Substitutions in a minibinder against a cupredoxin domain-containing protein

The target is a cupredoxin domain-containing protein from Actinomycetes.

Target sequence, possibly one domain of the protein: MGLITMENFAFSPANPQVRPGEKITVVNKDSAAHTVTATEGNAFDTGSIPGGKSRTFTAPSKVGEYAFVCTFHPNMKGTLIVR

Starting minibinder: SNEEREAKKKKLREIIRQSEEYLAEVKRLMAAGSPEAAAPGMPAPADLDIMEATLRSLREQLRRL

This is the structural model for those sequences.
Amino acid sequence: MGLITMENFAFSPANPQVRPGEKITVVNKDSAAHTVTATEGNAFDTGSIPGGKSRTFTAPSKVGEYAFVCTFHPNMKGTLIVR
Amino acid sequence: SNEEREAKKKKLREIIRQSEEYLAEVKRLMAAGSPEAAAPGMPAPADLDIMEATLRSLREQLRRL
């Protein structure tokens, strides 16, 4: 089970590493809503996670590196490493 | 400490400024019918209200610091 924390308008870790198809829990510790959204294709998108809430998504089945952003805060970026 | 509080204010001001510029650009692209507005990683039209509400809340947080 992978974990991504969103706090202070940043992803922690910024470069999470998971196995193919692993479930990832995203915890939003900010009051602002955030997303975890792949910037290429439809690889993953949590949608809006309200402040103080959590959501789970499934990592891609294909090994690779997947850039992601919060769609609301353009400098809030990360890379999901699937290996 | 006062240094920590000033650092929080500075970061919050920068987040607010960036978010305002971004929201304006997203709205401009949507109004123009630009394909960039629908690109992966871009907010959906329904998200605009969420983004505006968040900006209001951030401005209030800054005012309280």

The structures and binding effects described here are all predictions from computer models, not measurements.

The first candidate makes the substitution M42E in the binder's loop, where methionine only grazes the target's T71. It is predicted to be harmful relative to the template, meaning the best design so far, which for now is the starting sequence. The model finds no reliable way to dock this candidate, and so faint an original contact does not explain why. M42 stays.

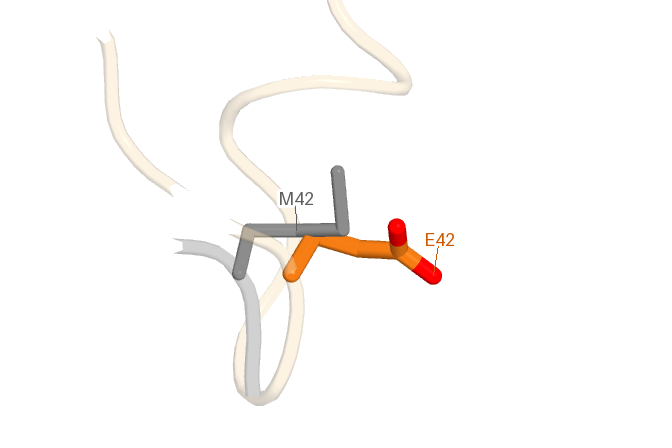
M42E, with the old side chain in gray and the new one in orange; target residues, blue in close-ups, are too distant to be drawn here. In every panel, a dashed line is a polar contact in that particular model; the text counts only contacts that most of the models share.

Q61L changes a glutamine in the binder's second helix that hydrogen-bonds to the target's S31. The substitution is predicted to be harmless. Leucine just brushes S31 and its side chain cannot form the bond, which suggests that the bond is dispensable. With no gain, the template keeps Q61.

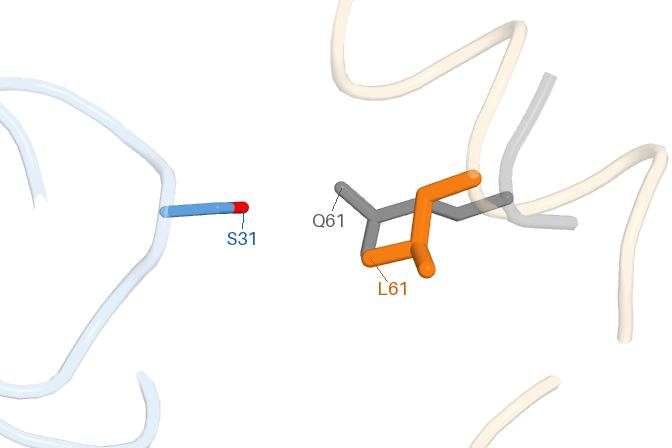
Q61L beside the target's S31.

In the binder's first helix, I15 rests against the target's F9, and I15L swaps it for its isomer. This candidate is expected to be a weaker binder. No trustworthy complex emerges. Both residues are equally large and similarly hydrophobic, so the fit against the ring may depend on where the side chain branches.

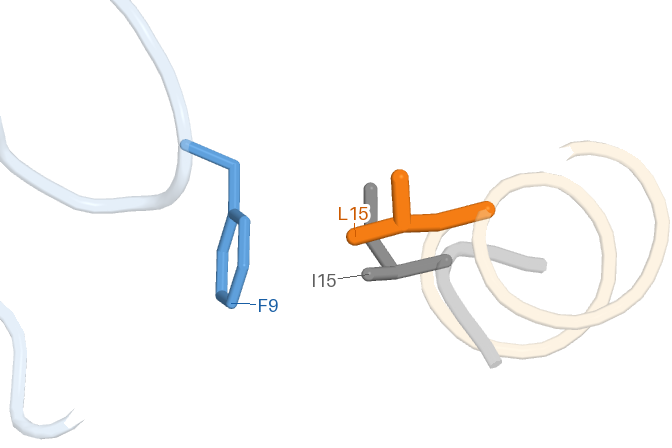
I15L with the target's F9.

P40V replaces a proline in the binder's loop that sits against the target's T39. The predicted effect is negative, and the binder's placement becomes uncertain. Proline's ring restricts the backbone, so it may hold the loop in a shape that valine does not maintain.

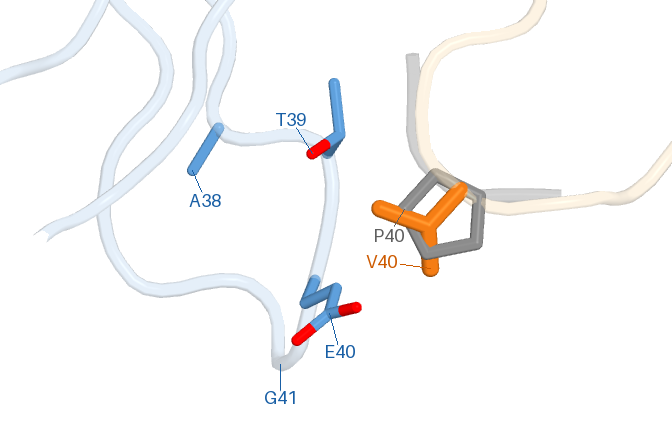
P40V near target residues A38, T39, E40 and G41.

Q61S puts a short polar side chain in place of the second-helix glutamine that bonds to the target's S31. The calculation disfavors it and gives no dependable bound arrangement. Since leucine is tolerated here, side-chain size may count for more than the ability to hydrogen-bond.

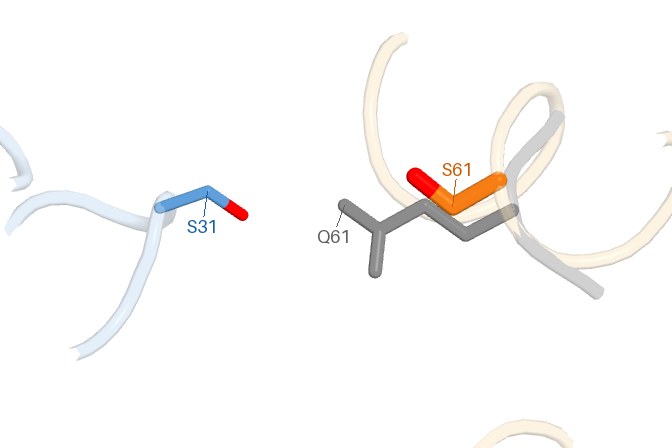
Q61S and the target's S31.

With I15W, the first-helix isoleucine lying on the target's F9 becomes the largest aromatic residue. This is predicted to be harmful. The model cannot place the binder with confidence. Aromatic rings often pack well together, but tryptophan is probably too bulky for the space isoleucine fills.

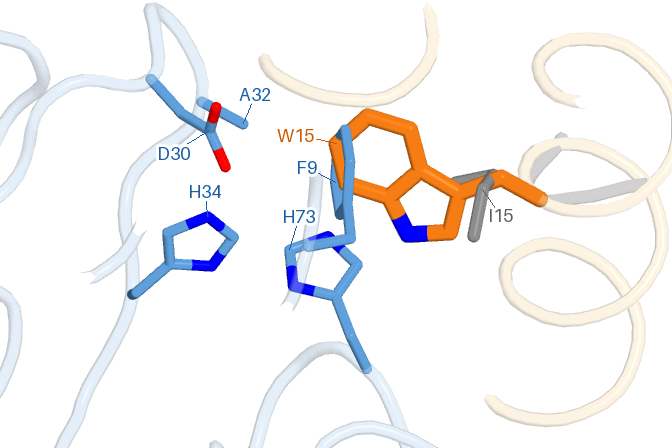
I15W laid onto the template's pose, with target residues F9, D30, A32, H34 and H73.

One turn earlier in the same helix, K11W replaces a lysine that lightly touches the target's N8. The candidate is expected to bind more weakly, and its position on the target is unresolved. Tryptophan's rigid double ring may be hard to accommodate here.

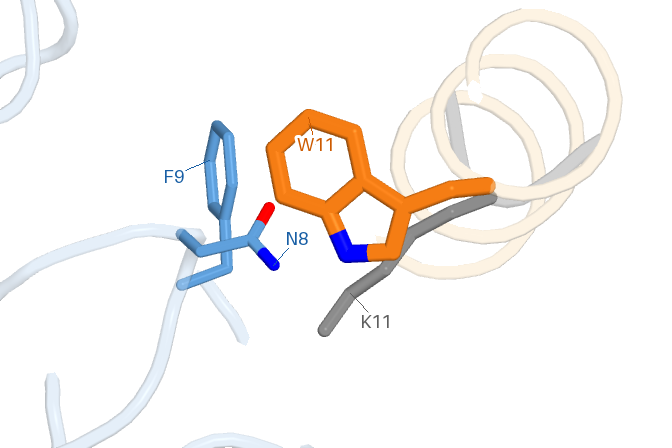
K11W laid onto the template's pose, with the target's N8 and F9.

Q18E puts a negative charge on the first helix, where glutamine hydrogen-bonds to the target's N75. The predicted effect is neutral. Glutamate also bonds to N75, presumably because it has the same reach and can accept a hydrogen bond from the asparagine's amide. The template retains Q18.

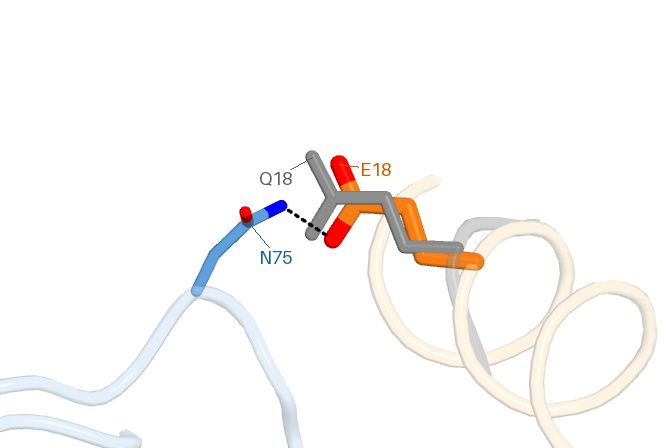
Q18E next to the target's N75.

M51, in the second helix, is one of several binder residues gathered around the target's F72. M51Q, which makes it polar at a similar length, is disfavored by the calculation. No convincing interface results. An amide is probably a poor replacement for methionine against a phenyl ring, since burying it costs hydrogen bonds to water.

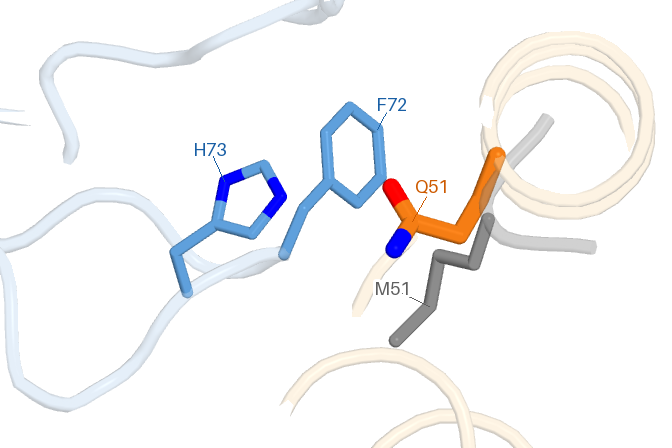
M51Q with the target's F72 and H73.

P40H tries histidine in place of the loop proline that contacts the target's T39. The substitution is predicted to be harmful, and the binding mode is left in doubt. That two residues as different as valine and histidine fare alike points to proline's compact shape or backbone constraint.

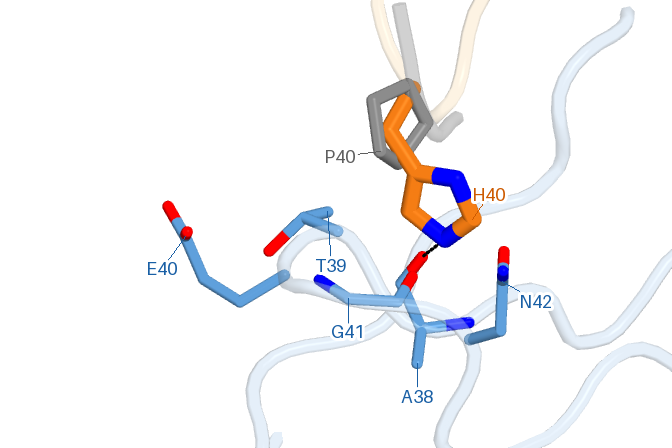
P40H near target residues A38, T39, E40, G41 and N42.

Y22R changes a first-helix tyrosine that hydrogen-bonds to the backbone of the target's T71 and leans on its F72 and P74. The change is predicted to be harmless. Arginine keeps the backbone bond and the P74 contact, though not the packing with F72. A long side chain with a hydrogen-bond donor at its tip seems to suffice. Y22 remains in the template.

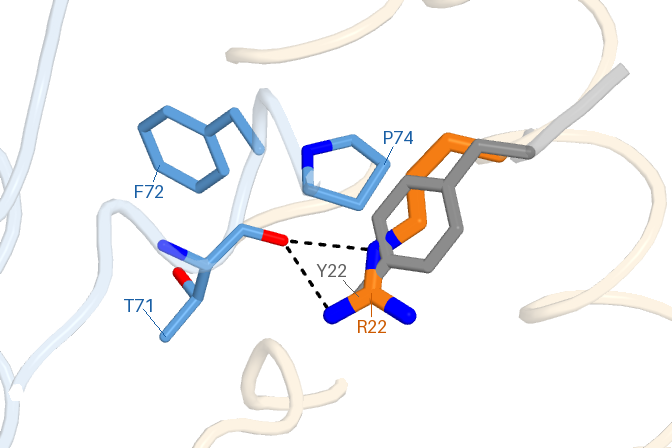
Y22R with the target's T71, F72 and P74.

Q61Y brings an aromatic ring to the second-helix position that bonds to the target's S31. The predicted effect is negative, with no reliable docked structure. Taken with leucine and serine, this suggests that the position prefers a side chain close to glutamine in size.

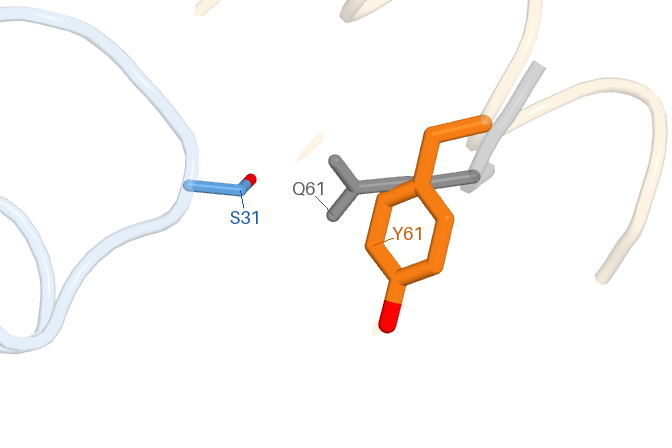
Q61Y beside the target's S31.

Q18N shortens by one carbon the first-helix side chain that bonds to the target's N75. This candidate is expected to be a weaker binder, and the model does not settle on a complex. Asparagine preserves the amide while the tolerated glutamate preserves the length, so reach is likely what matters.

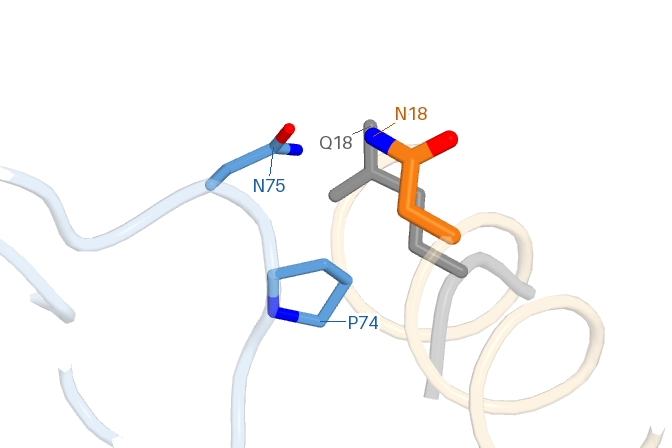
Q18N with the target's P74 and N75.

I15N places a small polar residue where the first helix meets the target's F9. The calculation disfavors it and yields no credible placement. Asparagine probably gives up hydrophobic packing and also suits a helix poorly. With leucine and tryptophan disfavored too, isoleucine's particular shape appears important.

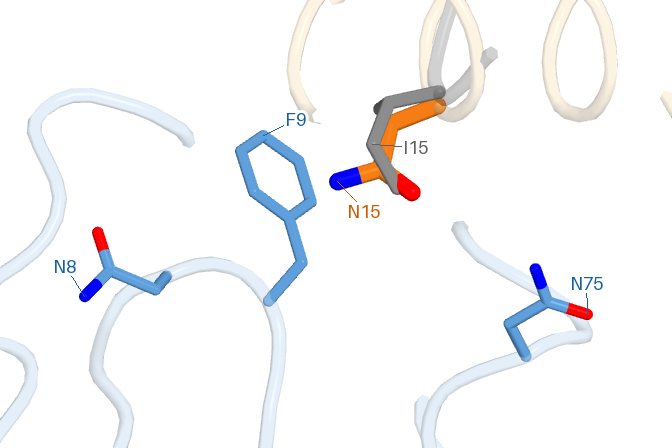
I15N among the target's N8, F9 and N75.

Y22E puts an acid in place of the first-helix tyrosine that contacts the target's T71 backbone, F72 and P74. It is predicted to be harmful. The modelled complex is too uncertain to read contacts from. Glutamate is shorter than tyrosine or arginine, and its charged side chain cannot donate a hydrogen bond, so it plausibly loses the link to T71.

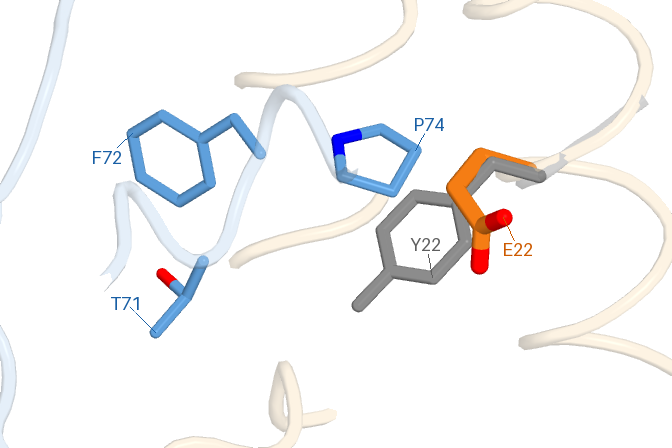
Y22E laid onto the template's pose, with the target's T71, F72 and P74.

K11F exchanges the first-helix lysine at the edge of the target's N8 for phenylalanine. The substitution is predicted to be helpful. The new ring packs against both N8 and F9 of the target, apparently extending the hydrophobic patch formed by the binder's I15 and L58. A single ring may fit where tryptophan's two do not. This candidate becomes the template.

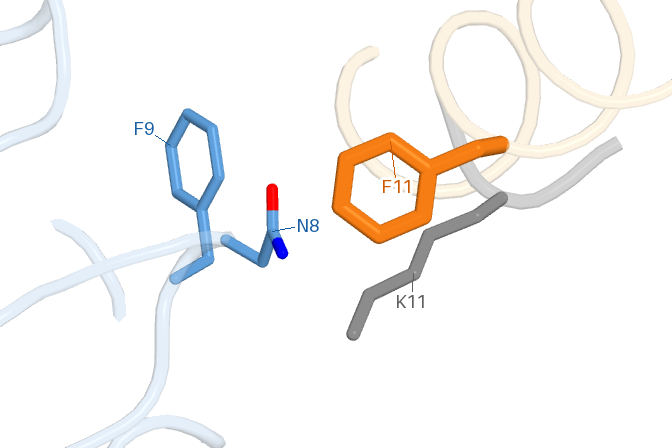
K11F with the target's N8 and F9.

On the template carrying F11, M42L alters the loop methionine that skims the target's T71. The predicted effect is negative, and no clear binding mode is found. The contacts again offer little explanation, though hydrophobic character alone seems insufficient. Methionine's length or flexibility might matter to the loop, and it is kept.

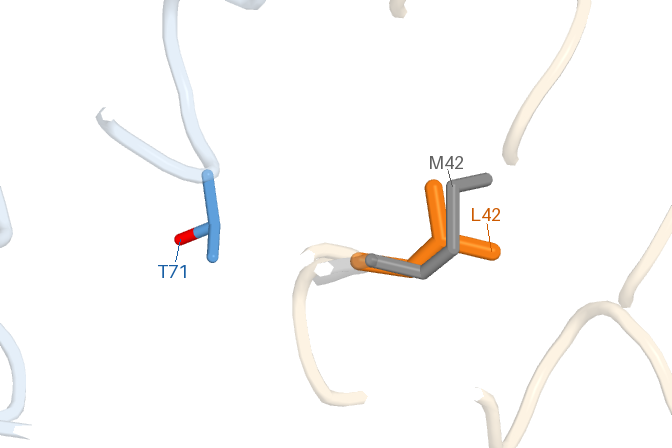
M42L near the target's T71.

T54D puts aspartate in the second helix, where threonine rests on the target's A32. This candidate is expected to be a much stronger binder. Aspartate keeps the A32 contact and adds a hydrogen bond to the backbone of the target's A33. A carboxylate is a good acceptor for a backbone NH, and this bond probably anchors the helix to the target's loop. D54 joins F11 in the template.

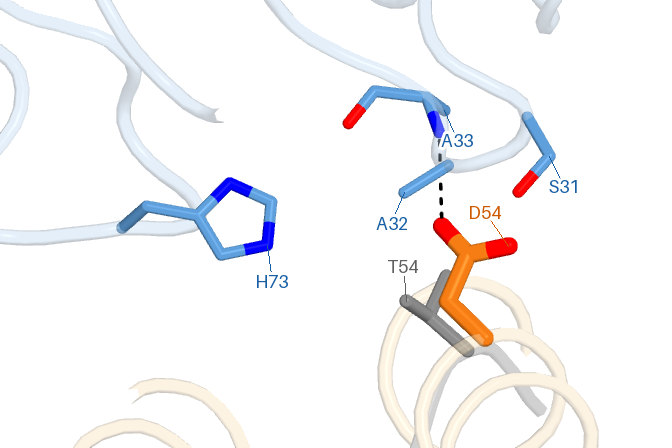
T54D with the target's S31, A32, A33 and H73.

A46G removes the methyl group from a second-helix alanine that has no consistent contact with the target. It is predicted to be harmless. Glycine makes no lasting contact either, and any added flexibility seems to cost little. The template keeps A46.

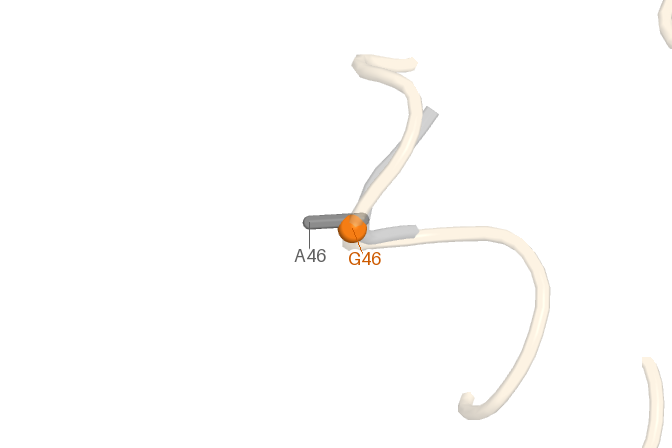
A46G, with no target residue near enough to be drawn.

The best design overall is K11F+T54D. Its interface is modelled with confidence, and it is expected to be a much stronger binder than the starting design.

Final sequence: SNEEREAKKKFLREIIRQSEEYLAEVKRLMAAGSPEAAAPGMPAPADLDIMEADLRSLREQLRRL

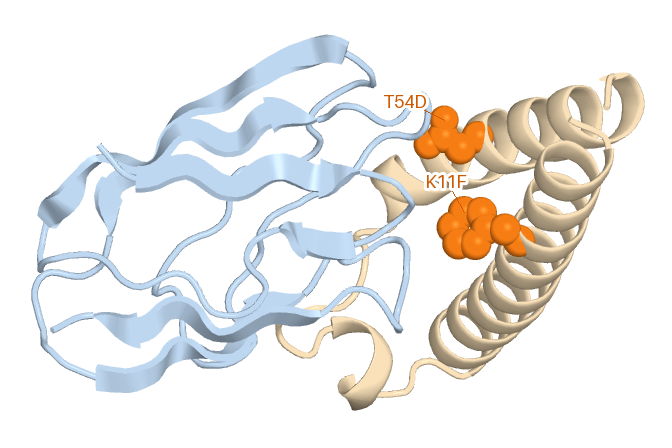
The whole final complex, with the target in pale blue, the binder in pale orange and the side chains of K11F+T54D as orange spheres.

The predictions favor a binder that covers two of the target's loop phenylalanines. F9 is met by the binder's F11, I15 and L58, and F72 by its Y22, P43, D47, I50 and M51. Among the residues tried, phenylalanine is preferred at binder position 11, isoleucine at 15 and methionine at 51. The binder's loop does best keeping P40, which lies on the target's T39, and M42, despite its slight contact.

Around this packing, the calculation favors hydrogen-bonding groups with the proper reach. The largest predicted gain comes from aspartate at binder position 54, bonded to the backbone of the target's A33. Position 18 accepts glutamine or glutamate to reach the target's N75, and position 22 accepts a long donor, tyrosine or arginine, for the target's T71 backbone. Position 61, next to the target's S31, seems to need moderate size more than a hydrogen bond.

In the binder, the predictions argue against tryptophan at 11 or 15, polar amides at 15 or 51, a shorter side chain at 18, glutamate at 22, and much smaller or larger residues at 61. Even conservative changes call for care, since leucine is disfavored in place of both I15 and M42.